The target is the DNA-binding transcriptional repressor ArsR from Enterobacterales.

Target sequence: MNENEIFKALADPTRRAIFEKLAIGSMNASALREGMQISQSAMSQHLAVLRHAGLVCEERQGVSSITKSIPRVWR

Starting antibody Fv, numbered sequentially along its heavy (H:) and light (L:) chains: VH: EVQLVQSGAEVKKPGASVKVSCKASGFTFTSYFFHWVRQRPGQGLEWIGWINADDGNTMFDPKFQGKARITVDASISTAYLELSRLRSDDTAVYYCSRNTLDYWGQGTLVTVSS VL: AVVMTQTPLSLPVTLGQPASISCKSSQSVPKIYGILLLNWFQQRPGQSPKRLIYLLSNRDSGVPDRFSGSGSGTDFTLKISRVEAEDLGVYYCWQVHDNIGTFGQGTKLEIK

The two are predicted to dock like this:
Amino acid sequence: MNENEIFKALADPTRRAIFEKLAIGSMNASALREGMQISQSAMSQHLAVLRHAGLVCEERQGVSSITKSIPRVWR
Amino acid sequence: EVQLVQSGAEVKKPGASVKVSCKASGFTFTSYFFHWVRQRPGQGLEWIGWINADDGNTMFDPKFQGKARITVDASISTAYLELSRLRSDDTAVYYCSRNTLDYWGQGTLVTVSS
Amino acid sequence: AVVMTQTPLSLPVTLGQPASISCKSSQSVPKIYGILLLNWFQQRPGQSPKRLIYLLSNRDSGVPDRFSGSGSGTDFTLKISRVEAEDLGVYYCWQVHDNIGTFGQGTKLEIK
């Protein structure tokens, strides 16, 4: 993963807001979306972009931490 | 508009406890992390810990483990910092903030003196 | 735990001149994330802190473009291209490492 892909993924204000929440600690995907007031489809698309850039990961029971590994969203 | 409004100044004696509140408005309370930050007179900022308002999980700087307790009451969109066994060097302004510290409360002065 | 070291601790400046504040972390995060986890804050006398820069180099809304953040690895810099009177105060860096936040000691920007 390179810096250019990271900065492109974070060019969108909504993706920055999502990433900022996950930078602190893991979040439940439902809670993350409710706070953003966006559709489930839009959230899935944003998370896909962040995952592709290597900035987040999604697990059913994982713990998200940027400083240990990739931030996680769980269900 | 996002607001974090803290409770008023407190004067306590050594050995007592204090509970400071931080009432949030203008955003969905339960989808944010809330932080507490200490600033002693003439000193810099010290991060105390955070709480995930969704599930109540907390994390603390090790030097505040056992000293500080952070809680939330989502029904009134309020985060709390409780400090126990107060000492004079706990005298400080205590700030609340959210997520990556993008908004800050006005601060609460806690004075501990005999 | 990570220690964030700011230099200088006191920075006397002449209005209209540039200023540069350094922040060094005691521990490198993975290279990709080290450039993303650093924020800068300004505290004017008698006020609450205010976020200036987030995610290394993004200015918050209303922050003048004379402020810029940069860095990599363990070394980070806040630059003010031309200091104005309203810029006086204390500046802090802050980083999240393993879910724990850590502030630098602060740098006091003051007029010569």

Every structure and every effect on binding described here is computed, and none has been measured.

## Candidate 1: L:Y54D

Framework residue L:Tyr54 hydrogen-bonds to target Arg16 and lies against target Glu20. With aspartate, predicted binding is essentially unchanged, and the starting design remains the current lead. The new carboxylate sits near the like-charged Glu20, a cost possibly offset by new contacts elsewhere, with target Gly35 and Ile24.

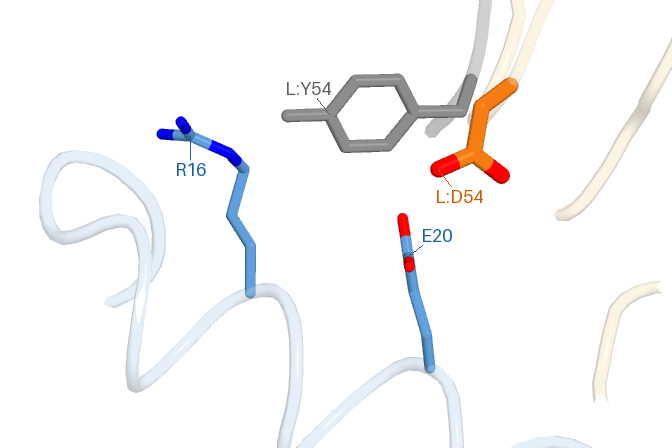
L:Y54D, with the old side chain in gray, the new one in orange, and target Arg16 and Glu20 in blue. Dashes in these pictures mark polar contacts in a single prediction; some don't hold up in repeat predictions, and the text doesn't count them.

## Candidate 2: L:P30I

L:Pro30 in CDR-L1 has no lasting contact with the target. Isoleucine is expected to reduce affinity. The complex cannot be modelled reliably, but proline may help shape a loop whose other residues reach the target.

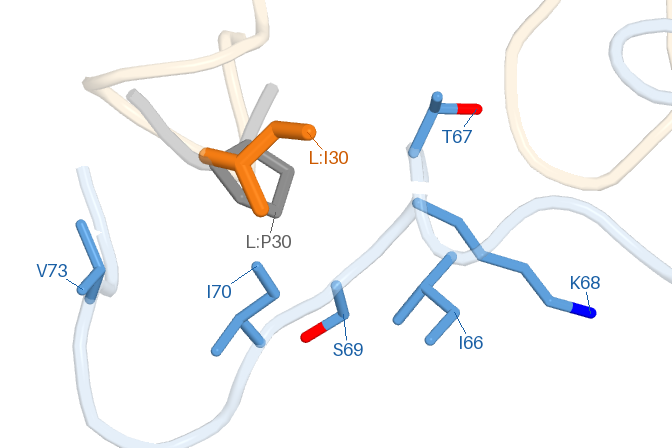
L:P30I beside target Ile66 through Ile70 and Val73.

## Candidate 3: L:N99K

L:Asn99 in CDR-L3 hydrogen-bonds to the backbone of target Ile24. The predicted effect of lysine is neutral, so asparagine stays. Lysine only grazes Ile24, suggesting that this hydrogen bond is dispensable.

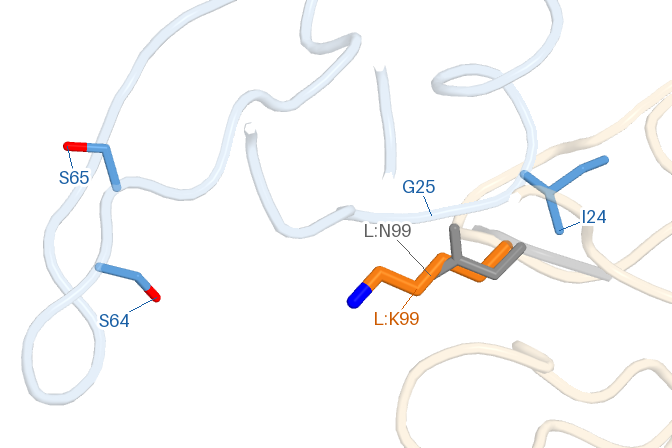
L:N99K with target Ile24, Gly25, Ser64 and Ser65.

## Candidate 4: H:F33L

H:Phe33 in CDR-H1 rests against target Ile24, Gly25 and Met27. The leucine candidate is predicted to bind much more weakly. No dependable binding geometry emerges; leucine is hydrophobic too, but probably cannot replace the ring's broad, flat face.

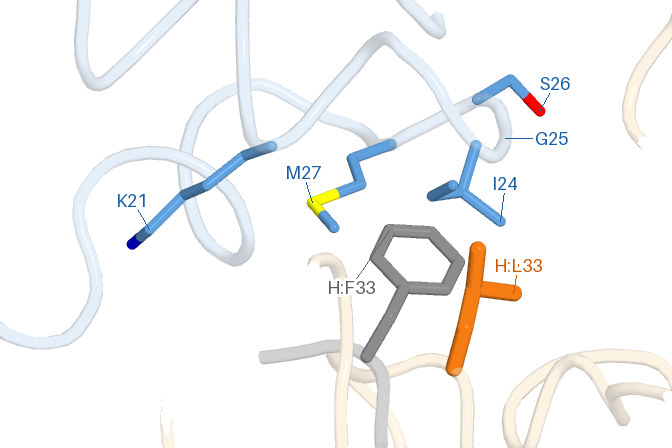
H:F33L with target Lys21 and Ile24 through Met27.

## Candidate 5: H:N99D

H:Asn99 in CDR-H3 lies against target Lys21. Aspartate is expected to enhance affinity, and this candidate becomes the current lead. H:Asp99 keeps the contact and adds a salt bridge to Lys21, while H:Ser31 gains a hydrogen bond to the backbone of target Gly35. The likely benefit is a complementary charge with almost no change in shape.

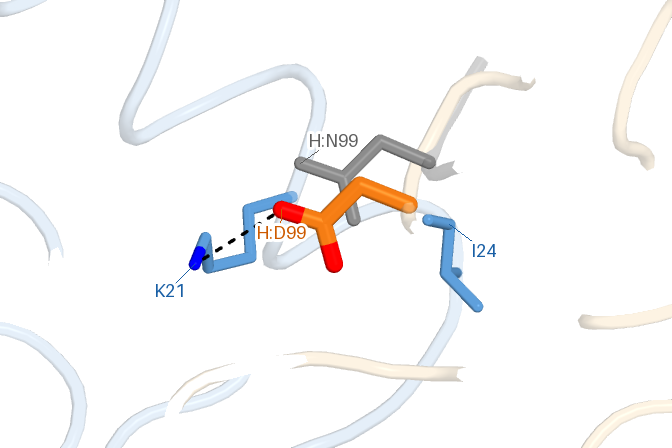
H:N99D with target Lys21 and Ile24.

## Candidate 6: L:N99R

In the current lead, L:Asn99 touches target Ile24 and hydrogen-bonds to its backbone. With arginine, predicted binding is improved, and the change is carried forward. L:Arg99 gives up those contacts and sits near the like-charged target Lys68, so its own contacts do not explain the gain. Added CDR-L1 contacts, from L:Ile32 to target Met1 and L:Leu36 to target Phe19, may contribute.

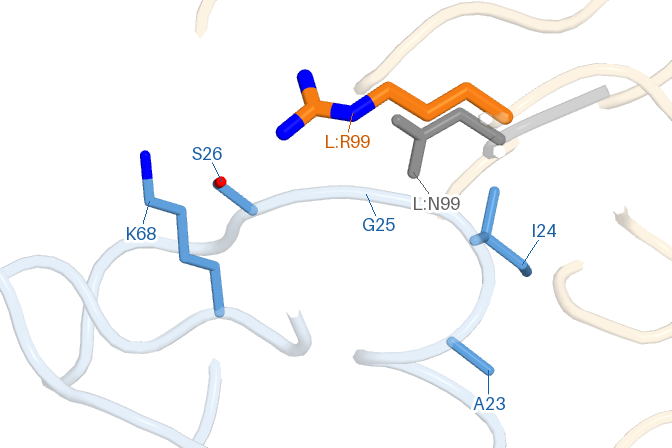
L:N99R with target Ala23 through Ser26 and Lys68.

## Candidate 7: H:D99N

H:Asp99, which forms the salt bridge to target Lys21, returns to asparagine. The predicted effect is strongly negative. The neutral amide only brushes Lys21, and H:Ser31 loses hydrogen bonds to target Lys21 and Gly35. The charge pair thus appears to steady neighboring contacts as well.

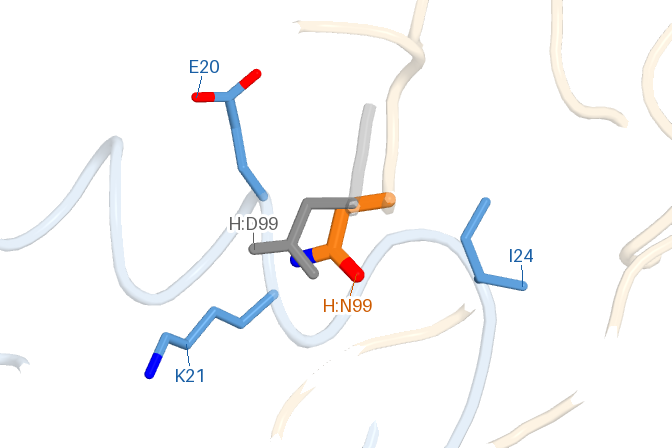
H:D99N with target Glu20, Lys21 and Ile24.

## Candidate 8: H:F33N

H:Phe33 now covers target Lys21 as well as Ile24, Gly25 and Met27. Asparagine is expected to reduce affinity sharply, and the antibody's placement becomes uncertain. Together with the leucine result, this suggests that the patch needs a large aromatic side chain.

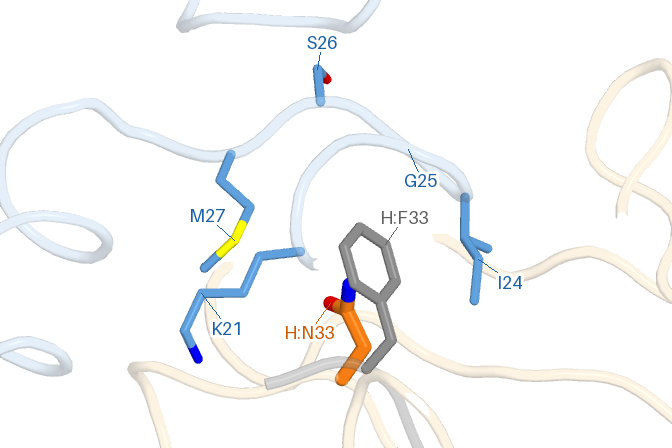
H:F33N with target Lys21 and Ile24 through Met27.

## Candidate 9: H:T100K + L:V96W

H:Thr100 in CDR-H3 hydrogen-bonds to target Glu20 and touches Ile24, while L:Val96 in CDR-L3 skims target Ala23 and Ile24. Predicted binding is greatly reduced. Lysine meets Glu20 without forming a salt bridge, tryptophan leans on Ile24, and contacts elsewhere rearrange. The added bulk may crowd the center of the interface, though neither change can be blamed alone.

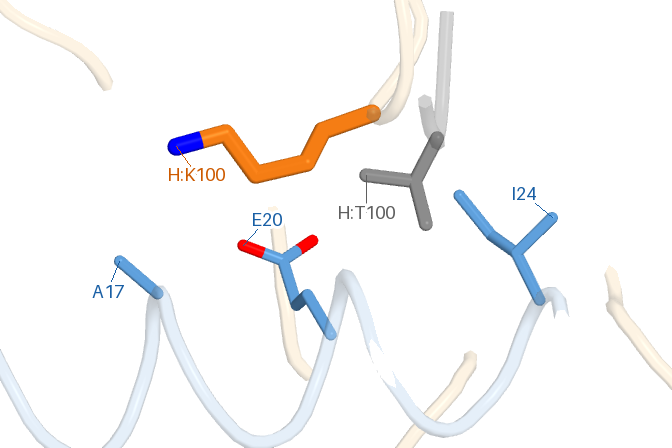
H:T100K with target Ala17, Glu20 and Ile24.

## Candidate 10: H:S31E + L:Y54E

H:Ser31 in CDR-H1 hydrogen-bonds to the backbone of target Ala31 and Gly35, and through its own backbone to Lys21. L:Tyr54 contacts target Arg16 and Glu20. The pair of glutamates is predicted to make binding far weaker, leaving no trustworthy model of the complex. Glutamate cannot donate serine's side-chain hydrogen bonds, and L:Glu54 may repel Glu20, but the effects are not separated.

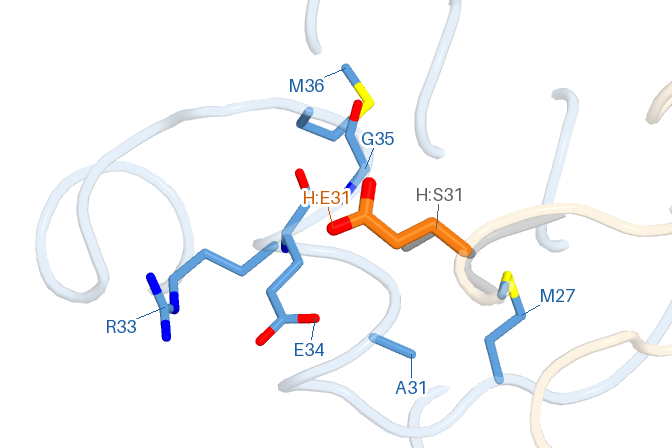
H:S31E, overlaid on the earlier design's pose, with target Met27, Ala31 and Arg33 through Met36.

## Candidate 11: H:Y32D

H:Tyr32 in CDR-H1 makes only glancing contact with target Lys21, Met27 and Gly35. The predicted effect of aspartate is strongly negative. It forms a salt bridge to Lys21, but the antibody shifts and loses contacts with target Met1, Phe19 and Ile24. The new charge pair apparently cannot make up for the disturbed fit.

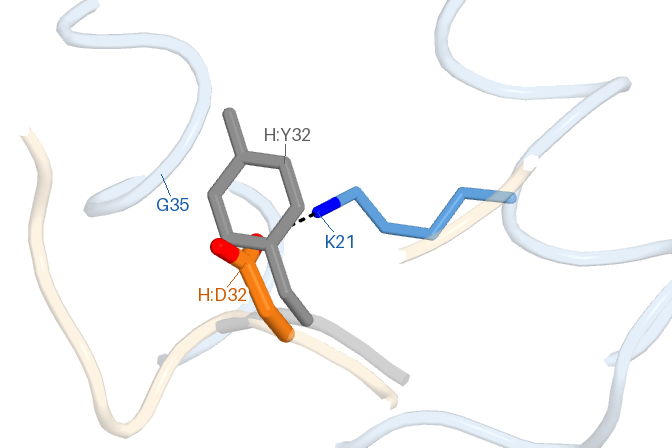
H:Y32D with target Lys21 and Gly35.

## Candidate 12: L:R99L

L:Arg99 sits near target Lys68, and leucine removes this meeting of like charges. Predicted binding is much reduced. Without a reliable model, contacts offer no explanation, though every polar residue tried here fares better than leucine.

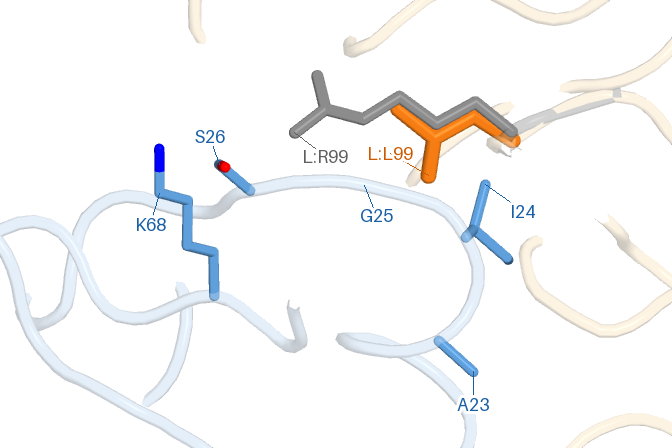
L:R99L, overlaid on the earlier design's pose, with target Ala23 through Ser26 and Lys68.

## Candidate 13: H:D54Y + L:L55R

H:Asp54 in CDR-H2 touches target Ala31, and L:Leu55 in CDR-L2 lies against target Arg16, Phe19 and Glu20. This candidate is predicted to bind more tightly and becomes the current lead. H:Tyr54 spans target Asn28 and Ala31, while L:Arg55 forms a salt bridge to Glu20 despite the nearby Arg16. H:Thr100 loses its hydrogen bond to Glu20, but L:Arg99 now reaches target Ile24 and Gly25. The wider aromatic contact, the charge pair or both could account for the gain.

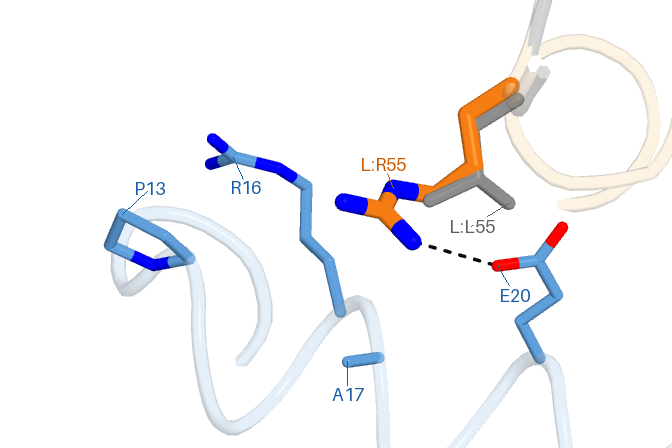
L:L55R, with the old binder overlaid on the new pose, beside target Pro13, Arg16, Ala17 and Glu20.

## Candidate 14: H:Y54T + H:D99G

H:Tyr54 rests on target Asn28 and Ala31, and H:Asp99 pairs with target Lys21. Replacing both is expected to reduce affinity greatly, and no clear binding mode is found. Losing the salt bridge is a plausible cause given candidate 7, although the missing ring and glycine's flexibility may also matter.

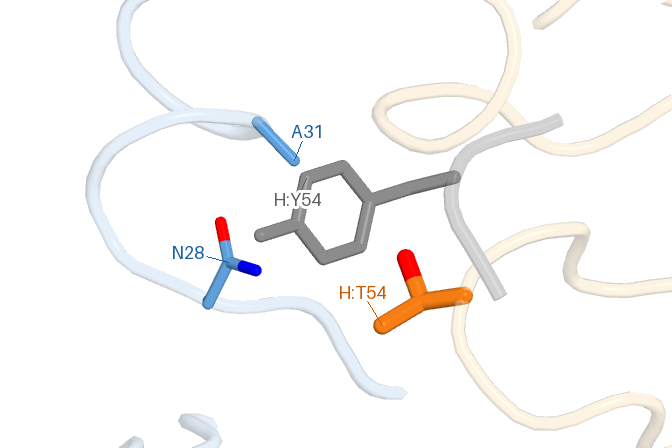
H:Y54T with target Asn28 and Ala31.

## Candidate 15: H:Y32Q

H:Tyr32 lightly brushes target Lys21 and Gly35. With glutamine, predicted binding is reduced. The new side chain also makes little contact, and neighboring H:Ser31 loses its hydrogen bonds to target Ala31 and Gly35. As with aspartate, the result suggests that the ring helps position CDR-H1.

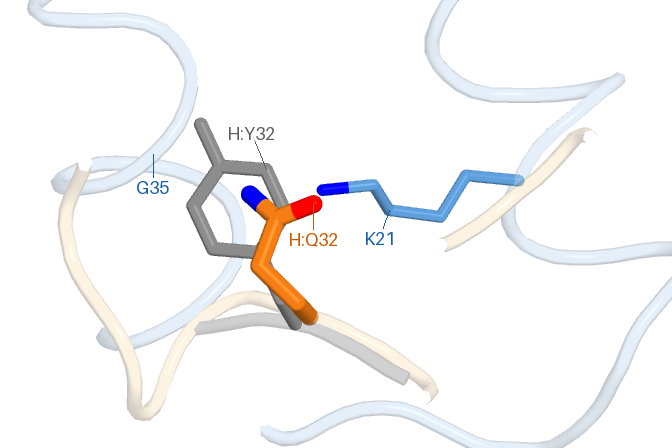
H:Y32Q with target Lys21 and Gly35.

## Candidate 16: L:D98V

L:Asp98 in CDR-L3 makes no persistent target contact. Valine leaves predicted binding about the same and is not kept. It does not engage the target either, which probably explains the tolerance.

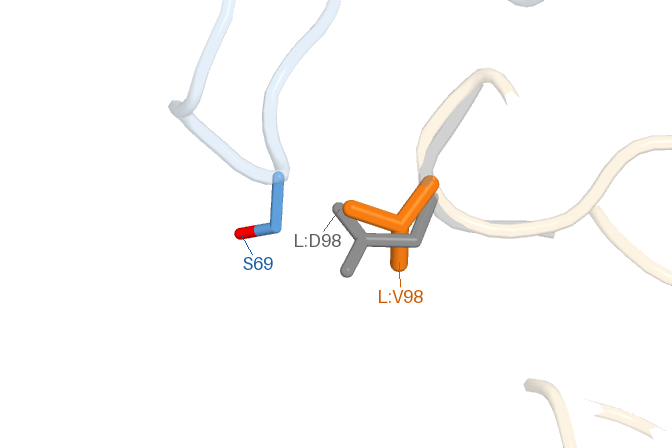
L:D98V with target Ser69.

## Candidate 17: H:T28G

H:Thr28 in CDR-H1 touches target Glu34. The predicted effect of glycine is negligible, and the current lead stands. The contact disappears with the side chain, so it seems to contribute little.

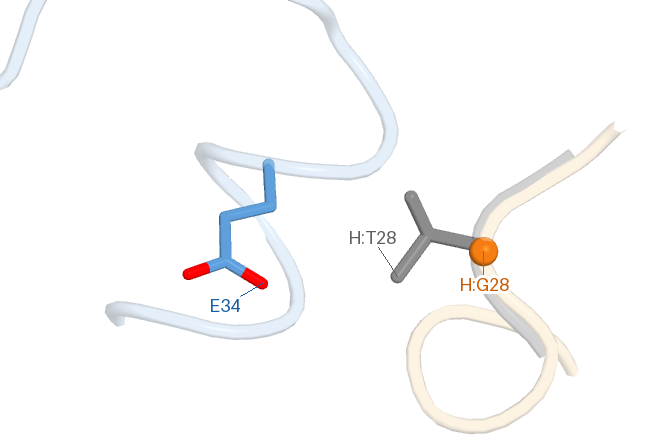
H:T28G with target Glu34.

## Candidate 18: L:L37Q

L:Leu37 in CDR-L1 scarcely reaches target Glu20 and Ala23. Predicted binding is effectively unchanged with glutamine, so leucine stays. Glutamine settles against Ala23 but forms no hydrogen bond to the target, perhaps too small a difference to matter.

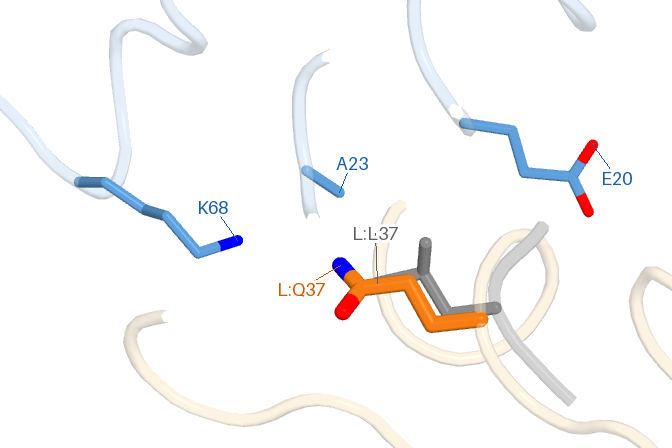
L:L37Q with target Glu20, Ala23 and Lys68.

## Final design

The best design carries H:D54Y + H:N99D + L:L55R + L:N99R and is predicted to bind much more tightly than the starting design, through a confidently modelled interface.

Final sequence: VH: EVQLVQSGAEVKKPGASVKVSCKASGFTFTSYFFHWVRQRPGQGLEWIGWINAYDGNTMFDPKFQGKARITVDASISTAYLELSRLRSDDTAVYYCSRDTLDYWGQGTLVTVSS VL: AVVMTQTPLSLPVTLGQPASISCKSSQSVPKIYGILLLNWFQQRPGQSPKRLIYRLSNRDSGVPDRFSGSGSGTDFTLKISRVEAEDLGVYYCWQVHDRIGTFGQGTKLEIK

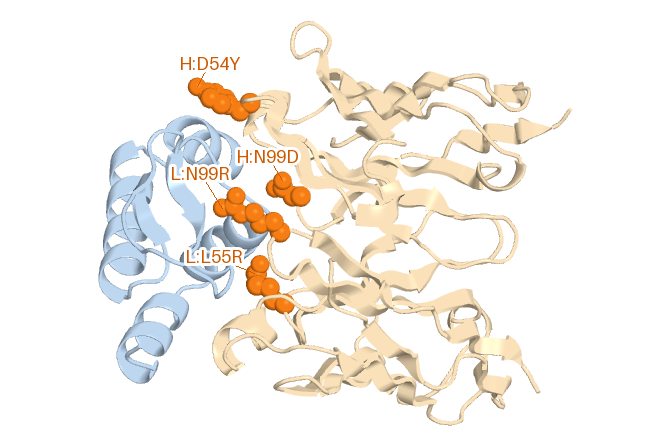
The final complex, with the target in pale blue, the binder in pale orange and side chains that differ from the start as orange spheres.

## What ArsR wants from a binder

The predictions favor opposite charges facing adjacent residues of a target helix: H:Asp99 for Lys21 and L:Arg55 for Glu20. The aspartate has the firmer support, since L:Arg55 arrives only together with H:Tyr54.

They also favor aromatic side chains along target Ile24 through Ala31, most clearly H:Phe33, accompanied by H:Trp50 and H:Tyr54. Small polar residues, H:Ser31 and H:Asn52, hydrogen-bond to the target backbone. L:Arg99 is the best residue tried at its position, and ends up against target Ile24 and Gly25 with a hydrogen bond to Ser26. L:Ile32, L:Tyr33 and L:Leu36 supply hydrophobic cover for target Met1, Leu10, Phe19 and Leu55.

The predictions argue against shrinking H:Phe33, neutralizing H:Asp99, swapping L:Arg99 for leucine, enlarging H:Thr100 and L:Val96 together, or replacing both H:Ser31 and L:Tyr54 with glutamate. They also favor keeping H:Tyr32 and L:Pro30, which make little direct contact but may hold their loops in shape.